The site on this PadR family transcriptional regulator, a DNA-binding protein from Algoriphagus, posed a mixed chemical problem. Methionine, leucine and aromatic side chains lay among arginines and acidic residues, so a binder had to cover nonpolar surface while meeting charges of both signs.

Target sequence: MKDYQLGEFEEIVMLTVGILNNKAYSVAIKDEIEARLKRTVSMGALHTALNRMEDKGYLKSFSGESTEERAGRPRRYFEITALGKKAIQHAKDTRDELWAAIPKTIWQANLGGI

Starting minibinder, 76 residues: SEEEERDEELMRGMLYDVGDDLEEDLRRGEISPSRREMPDEMKELARRLSARPGAEIDPRLIEIAERYLEWRRRRQ

Co-folded model of the target and the binder:
Amino acid sequence: MKDYQLGEFEEIVMLTVGILNNKAYSVAIKDEIEARLKRTVSMGALHTALNRMEDKGYLKSFSGESTEERAGRPRRYFEITALGKKAIQHAKDTRDELWAAIPKTIWQANLGGI
Amino acid sequence: SEEEERDEELMRGMLYDVGDDLEEDLRRGEISPSRREMPDEMKELARRLSARPGAEIDPRLIEIAERYLEWRRRRQ
């Protein structure tokens, strides 16, 4: 089995980059995770995850066009690579397989109960 | 090393993004005077990011940026 070495937080970052599409820059990624998951994300933790995912080839970065209010420095955006898409799909498929293998009786009430 | 330089470049870019948001908030007068220390710290952050007094990133600058982002989030 191929092991894509994707940690839980790294998977969240990757998915969030996908959600943001071509608007995934660092502060936007932080804001989106915190808003959706009610989970504090430090700049340091995000910085580490982005570097690791880029080093692994799961993300690539590019300089976006400045908006009109930013006649100065362009933002650095992130995009999921083809390899990164395989990694998050594999993680999902693995979890789905395990979920499907859980006996349905685990989720049901005891005999004689509701 | 080249990995260390790319790592610092990414963090510097993140700080520039925060600095741009902070500078806009200051210009609009949207930073509340009820937190007197916050406006001074935010002005200092903007000055440091504009001046760039070297290649290395001061860890205190990251802390100030984090406090600004949390303050901004609570305003929403």
């Amino acid at each position: 089995m191929k092991d894509y070495q994707l940690g839980e937080f790294e998977e969240i970052v990757m998915l969030t980059v996908g959600i943001l599409n071509n608007k995934a820059y660092s502060v936007a990624i932080k804001d989106e995770i915190e808003a959706r998951l009610k989970r504090t994300v430090s700049m340091g933790a995000l910085h580490t995850a982005l570097n690791r995912m880029e080093d692994k080839g799961y993300l690539k970065s590019f300089s976006g066009e400045s908006t009109e209010e930013r006649a100065g420095r362009p933002r650095r955006y992130f995009e999921i690579t083809a390899l990164g898409k395989k990694a998050i799909q594999h993680a999902k498929d693995t979890r789905d397989e395990l979920w499907a293998a859980i006996p349905k009786t685990i989720w049901q009430a005891n005999l004689g109960g509701i | 090393s080249e990995e260390e330089e790319r790592d610092e470049e990414l963090m510097r870019g993140m700080l520039y993004d925060v600095g741009d948001d902070l500078e806009e908030d200051l210009r609009r007068g949207e930073i509340s005077p009820s937190r007197r220390e916050m406006p001074d710290e935010m002005k200092e952050l903007a000055r440091r990011l504009s001046a760039r007094p070297g290649a290395e990133i001061d860890p205190r600058l990251i802390e100030i940026a984090e406090r600004y982002l949390e303050w901004r989030r609570r305003r929403q």

Nothing was measured at the bench; all structures and effects on binding were computed predictions. At the start, the binder's first helix lay across target Met43 and His47 and reached a loop carrying Arg70 and Arg75. Its third helix met target Lys30, Asp31, Glu34, Ser42 and Met43.

## Mutant 1: R6E, M11L, M14F

R6E, M11L and M14F were tried together, and predicted binding dropped sharply from the starting design. Binder Arg6 had paired with target Asp55, Met11 had touched target His47, and Met14 had nestled among target Ser26, Met43, Leu46 and His47. The mutant could not be placed reliably. Charge reversal or a rigid ring replacing flexible methionine may have hurt, but neither was isolated.

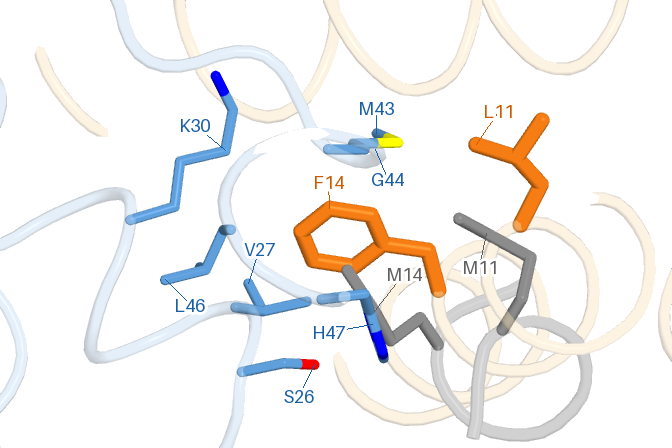
M14F and M11L near target Ser26, Met43, Leu46 and His47, with old side chains gray, new ones orange and target residues blue. Only one of the repeated predictions is pictured each time, with dashes for its possible hydrogen bonds; the text follows the consensus of the predictions, so the two can differ.

## Mutant 2: E66D

When E66D was introduced, the modelled complex was tighter. On the binder's third helix, both acids rested against target Ser42 and Met43 and hydrogen-bonded to the Met43 backbone. Binder Asp21 lost its salt bridge to target Arg75, so the contacts did not explain the gain. This became the best design so far.

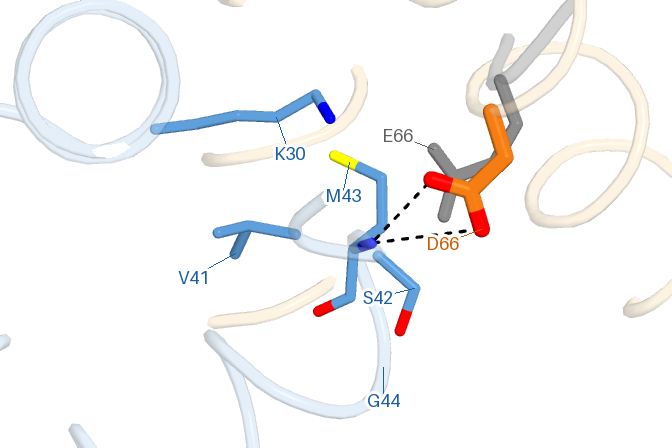
E66D beside target Ser42 and Met43.

## Mutant 3: L10E

For predicted binding, L10E was very harmful. Leu10, in the binder's first helix, had lain against target His47, Asn51, Arg76 and Phe78. Glutamate hydrogen-bonded to Asn51 and paired with Arg76, but left both rings and approached the like charge of target Glu54. Lost packing and repulsion probably outweighed the new polar bonds.

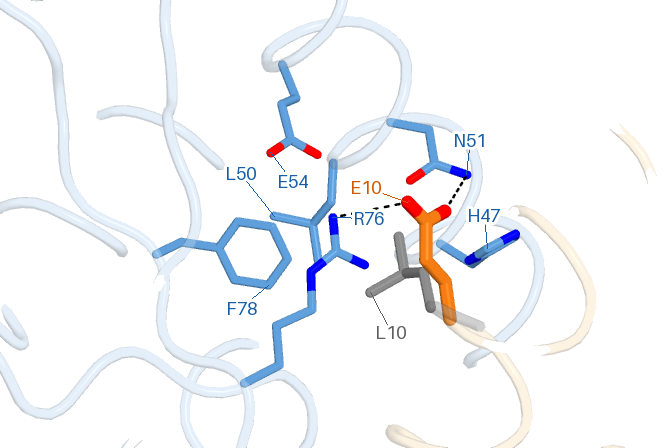
L10E among target His47, Asn51, Glu54, Arg76 and Phe78.

## Mutant 4: L10N, D17E, D20T

The computed effect of L10N, D17E and D20T on binding was negative. Binder Asn10 hydrogen-bonded to target Asn51 and Arg76 but gave up His47 and Phe78. Further along the helix, binder Asp17 and Asp20 had formed salt bridges with the target's loop arginines; Glu17 instead hydrogen-bonded to the target Arg76 backbone, and Thr20 to target Arg73. Any of these exchanges could have contributed.

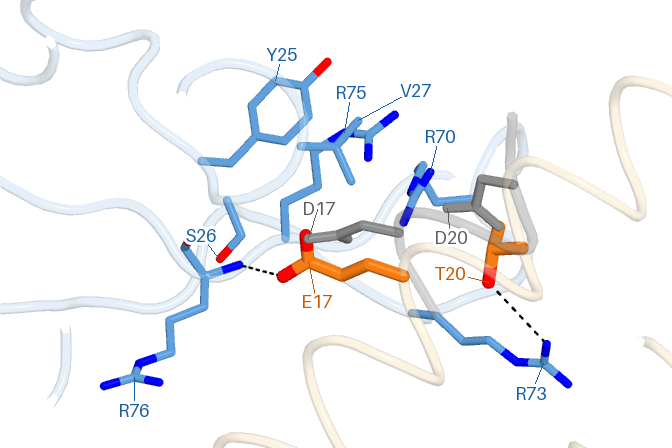
D17E and D20T near target Arg70, Arg73, Arg75 and Arg76.

## Mutant 5: E37R, E56R, D66E

Together, E37R, E56R and D66E destabilized the modelled complex. Binder loop positions 37 and 56 had no lasting contact with the target before or after, and Glu66 kept aspartate's contacts with target Ser42 and Met43. Added positive charge may have been unwelcome near an arginine-rich site, but the contacts showed no cause.

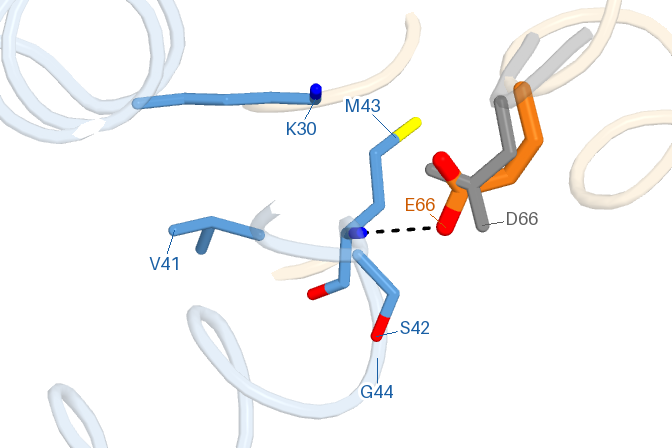
D66E near target Lys30, Ser42 and Met43.

## Mutant 6: E9N, L10A, D66E

With E9N, L10A and D66E, predicted affinity went far down, and no dependable binding arrangement emerged. Binder Glu9 had only grazed target Arg76, whereas Leu10 had covered target His47 and Phe78, and Asp66 had held the target Met43 backbone. Shrinking leucine to a methyl side chain was a plausible cause, though inseparable from the other mutations.

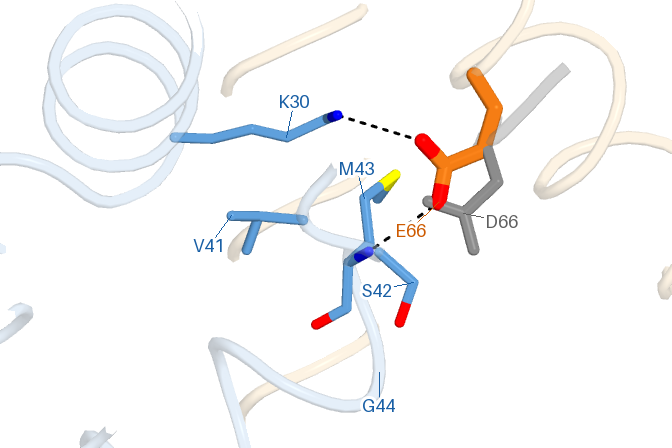
D66E beside the target stretch from Val41 to Gly44.

## Mutant 7: D7S

D7S was tried, and binding rose in the prediction. Asp7, in the binder's first helix, had made a backbone hydrogen bond with target His47 and a hydrogen bond to target Asn51. Serine kept the former and traded the latter for another bond to His47. Binder Glu3 also ceased to sit near the like charge of target Asp55. A small neutral hydroxyl may have suited this spot better, and D7S joined E66D in the best design so far.

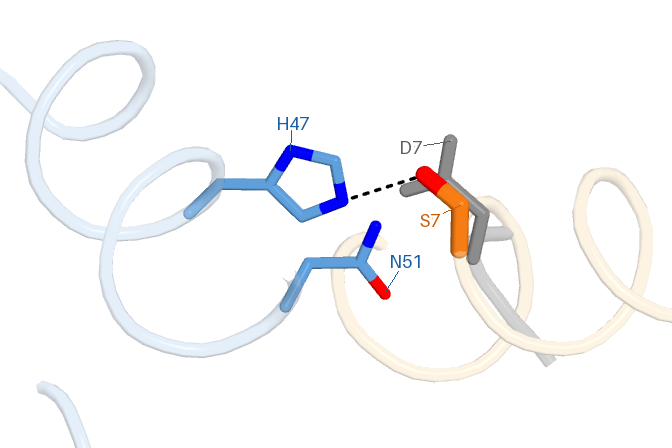
D7S with target His47 and Asn51.

## Mutant 8: L10I

When L10I was introduced, the predicted complex was weaker. Isoleucine kept leucine's contacts with target His47, Leu50, Asn51 and Phe78 but lost Arg76, and new salt bridges elsewhere did not compensate. Since isoleucine is similarly nonpolar but branches nearer the backbone, shape appeared to matter too.

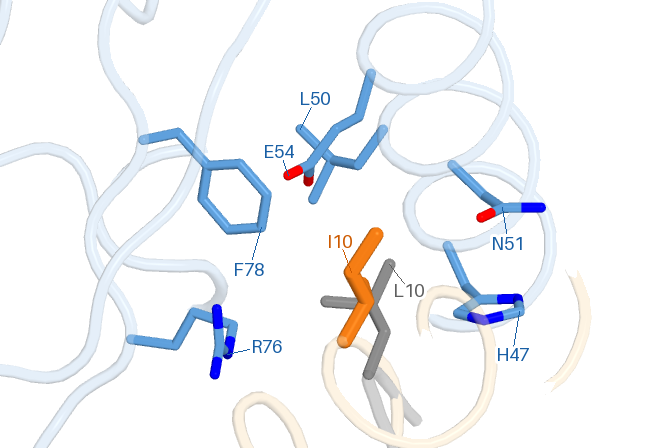
L10I among target His47, Leu50, Arg76 and Phe78.

## Mutant 9: L15M, I62H, R73V

For modelled binding, combining L15M, I62H and R73V was severely harmful, leaving the binder's placement uncertain. Binder Leu15 and Ile62 had only brushed target Met43, while binder Arg73 had paired with target Glu34. Valine cannot form that salt bridge, though disturbed packing around Met43 may also have contributed.

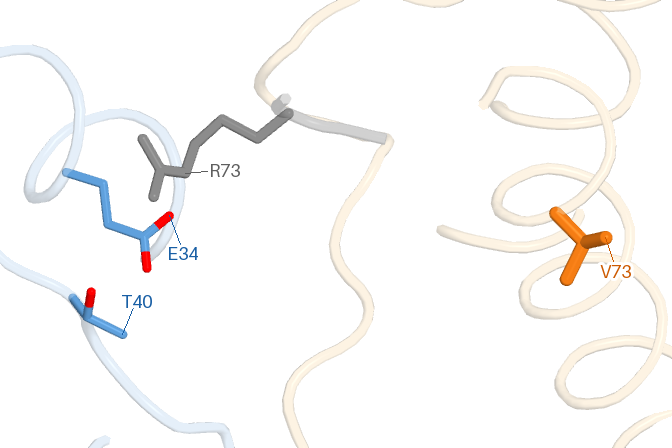
R73V near target Glu34 and Thr40, with the mutant laid onto the earlier design's pose.

## Mutant 10: D66E

The predicted effect of D66E alone on binding was neutral. Contacts with target Ser42 and Met43 persisted, and binder Ala65 now touched Met43 as well. Aspartate's earlier advantage did not reappear in this background, so the preference between the acids looked uncertain. Asp66 was retained.

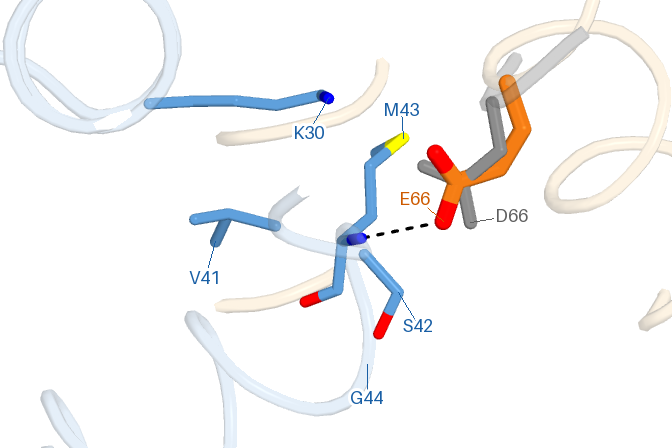
D66E against target Ser42 and Met43.

## Mutant 11: D21V

D21V left the computed stability of the complex about unchanged. Binder Asp21 had scarcely reached target Val27, and valine settled against it. This added nonpolar contact from the first helix brought no evident benefit, and the mutation was not kept.

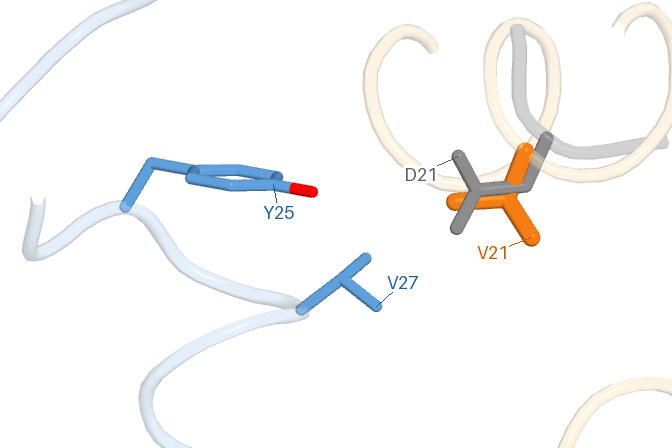
D21V near target Tyr25 and Val27.

## Mutant 12: D17E

With D17E, predicted affinity stayed flat. Binder Glu17 kept the hydrogen bond to target Ser26, but exchanged Tyr25 packing and salt bridges to Arg70 and Arg75 for contact with Arg75 and a bond to the Arg76 backbone. Binder Asp21 picked up target Arg70, suggesting that neighbouring acids could compensate. Asp17 stayed.

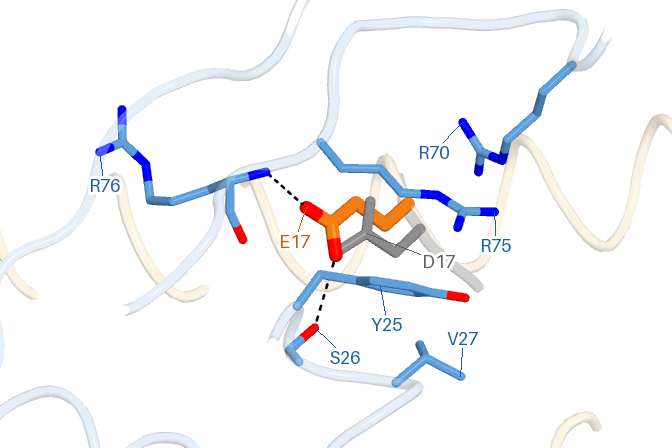
D17E among target Ser26, Arg70, Arg75 and Arg76.

## Mutant 13: L10S

L10S was tried, and modelled binding dropped. Serine hydrogen-bonded to target His47, Asn51 and Arg76, but leucine's packing, including that against Leu50 and Phe78, disappeared. Binder Ser7 also lost a bond to His47. Again, polar bonds seemed a poor substitute for nonpolar bulk here.

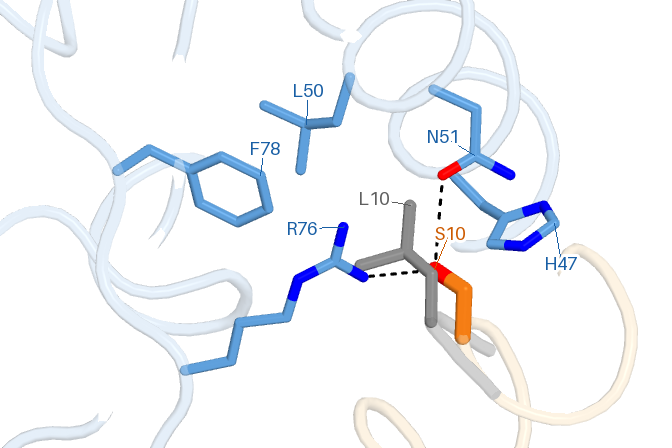
L10S near target His47, Asn51, Arg76 and Phe78.

## Mutant 14: G13D, Y16E, S50R

When G13D, Y16E and S50R were introduced, the predicted complex was tighter. Binder Gly13 had made no lasting contact, whereas Asp13 lay against target Arg76 in a salt bridge. Binder Glu16 gave up tyrosine's contact with target Arg73, and position 50, on the binder's second helix, stayed out of the interface. The new salt bridge was a plausible contributor, though not tested alone. All three mutations entered the best design so far.

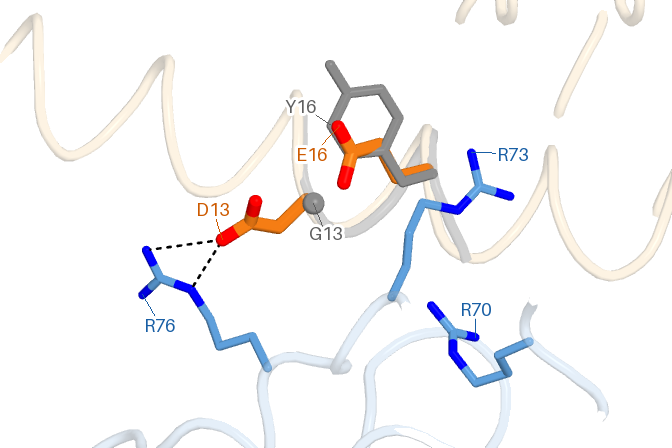
Y16E and G13D with target Arg70, Arg73 and Arg76.

## Mutant 15: D13F

For predicted binding, D13F was harmful. Phenylalanine still touched target Arg76 but could not pair with its charge, and binder Leu10 lost contact with the same arginine. This supported a role for the acid at position 13, without proving that it explained the preceding gain.

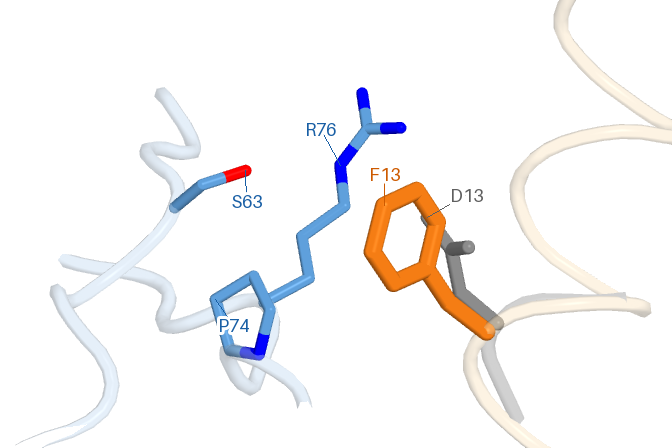
D13F near target Ser63, Pro74 and Arg76.

## Mutant 16: D66Q

The computed effect of D66Q on binding was negative. Glutamine preserved the packing and backbone hydrogen bond at target Met43 but lost Ser42. Both acids had touched Ser42, and a carboxylate generally accepts hydrogen bonds more strongly than an amide, so charge may have mattered more than length.

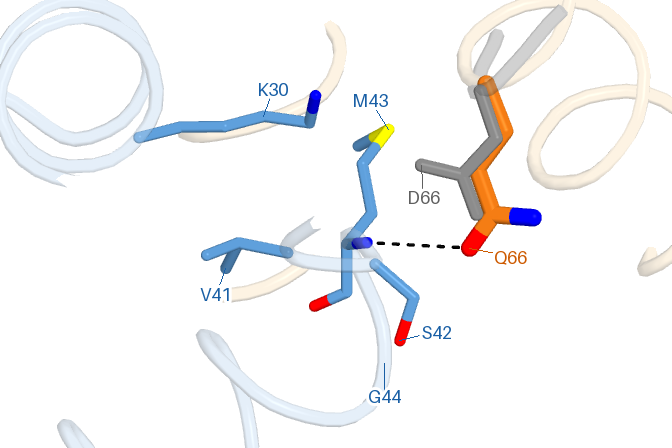
D66Q beside target Lys30, Ser42 and Met43.

## Mutant 17: R52M

R52M left the modelled complex about as stable as before. Neither side chain at this binder loop position made sustained contact with the target, which fitted the outcome. Arg52 was retained.

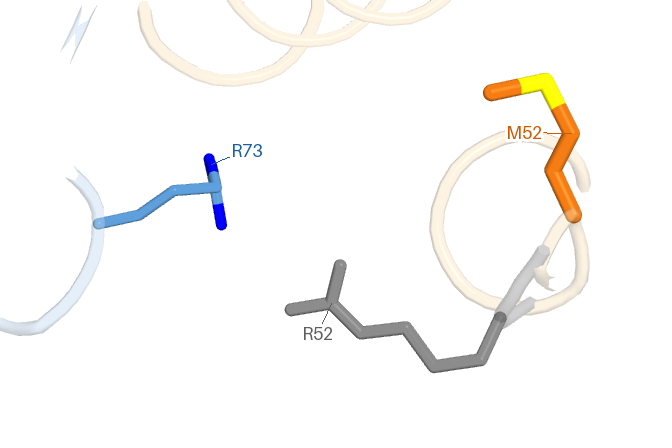
R52M shown with target Arg73.

## Mutant 18: V18G

With V18G, predicted affinity fell steeply. Binder Val18 had leaned on target Met43, and the mutant had no convincing bound position. Glycine removes that nonpolar side chain and also tends to loosen helices; either effect could have been responsible.

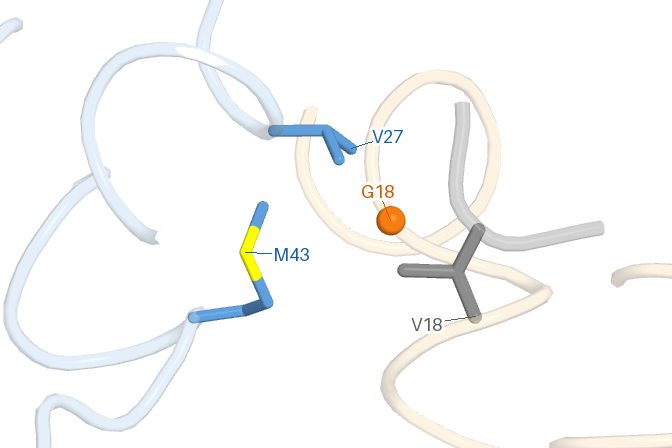
V18G near target Val27 and Met43.

## Mutant 19: L15A

L15A was tried, and computed binding dropped sharply. In the best design so far, binder Leu15 rested against target Met43. Alanine did not reach it, and binder Val18 lost its Met43 contact too, although binder Ile62 gained one. Leu15 probably helped organize the nonpolar cluster around this methionine.

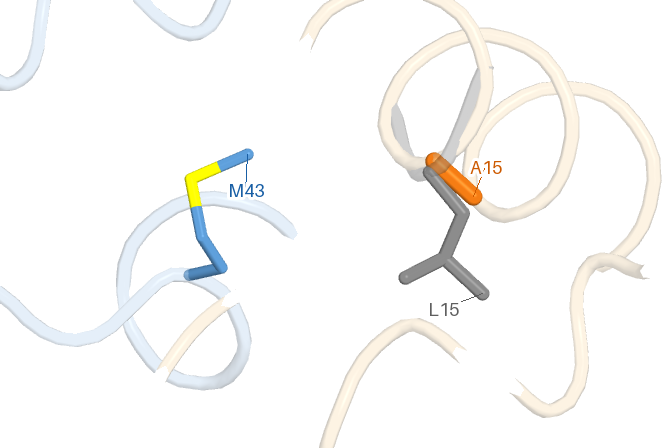
L15A beside target Met43.

## The resulting design

The best design overall was mutant 14, which carried D7S, G13D, Y16E, S50R and E66D. It was predicted to bind far better than the start, with a confidently modelled interface.

Final sequence: SEEEERSEELMRDMLEDVGDDLEEDLRRGEISPSRREMPDEMKELARRLRARPGAEIDPRLIEIADRYLEWRRRRQ

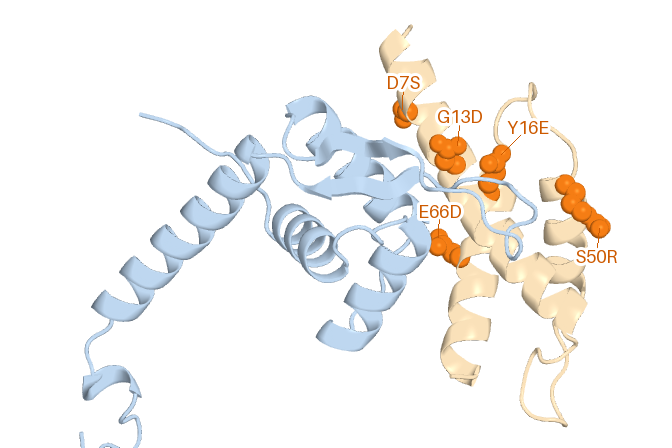
The whole final complex, with the target pale blue, the binder pale orange and side chains that differ from the start as orange spheres.

## What the target asked of a binder

The predictions favored a nonpolar face on the binder's first helix: Leu10 against target His47, Leu50 and Phe78, and Leu15 and Val18 against target Met43. Binder Met11 and Met14 completed this face, though neither was mutated alone. Beside it, serine was preferred to aspartate at binder position 7, facing target His47.

Around that core, the favored design placed acids at binder positions 13, 17 and 20 toward target Arg76 and Arg70, and at 66 against the target Met43 backbone. Either acid served at 17, and in the later background at 66. Binder Arg6, Arg72 and Arg73 paired with target Asp55, Asp31 and Glu34, respectively, although their individual worth was untested.

The predictions argued against shrinking binder Leu15 or Val18, replacing the acids with phenylalanine at 13 or glutamine at 66, and exchanging Leu10 for isoleucine or a polar residue, even one offering new hydrogen bonds.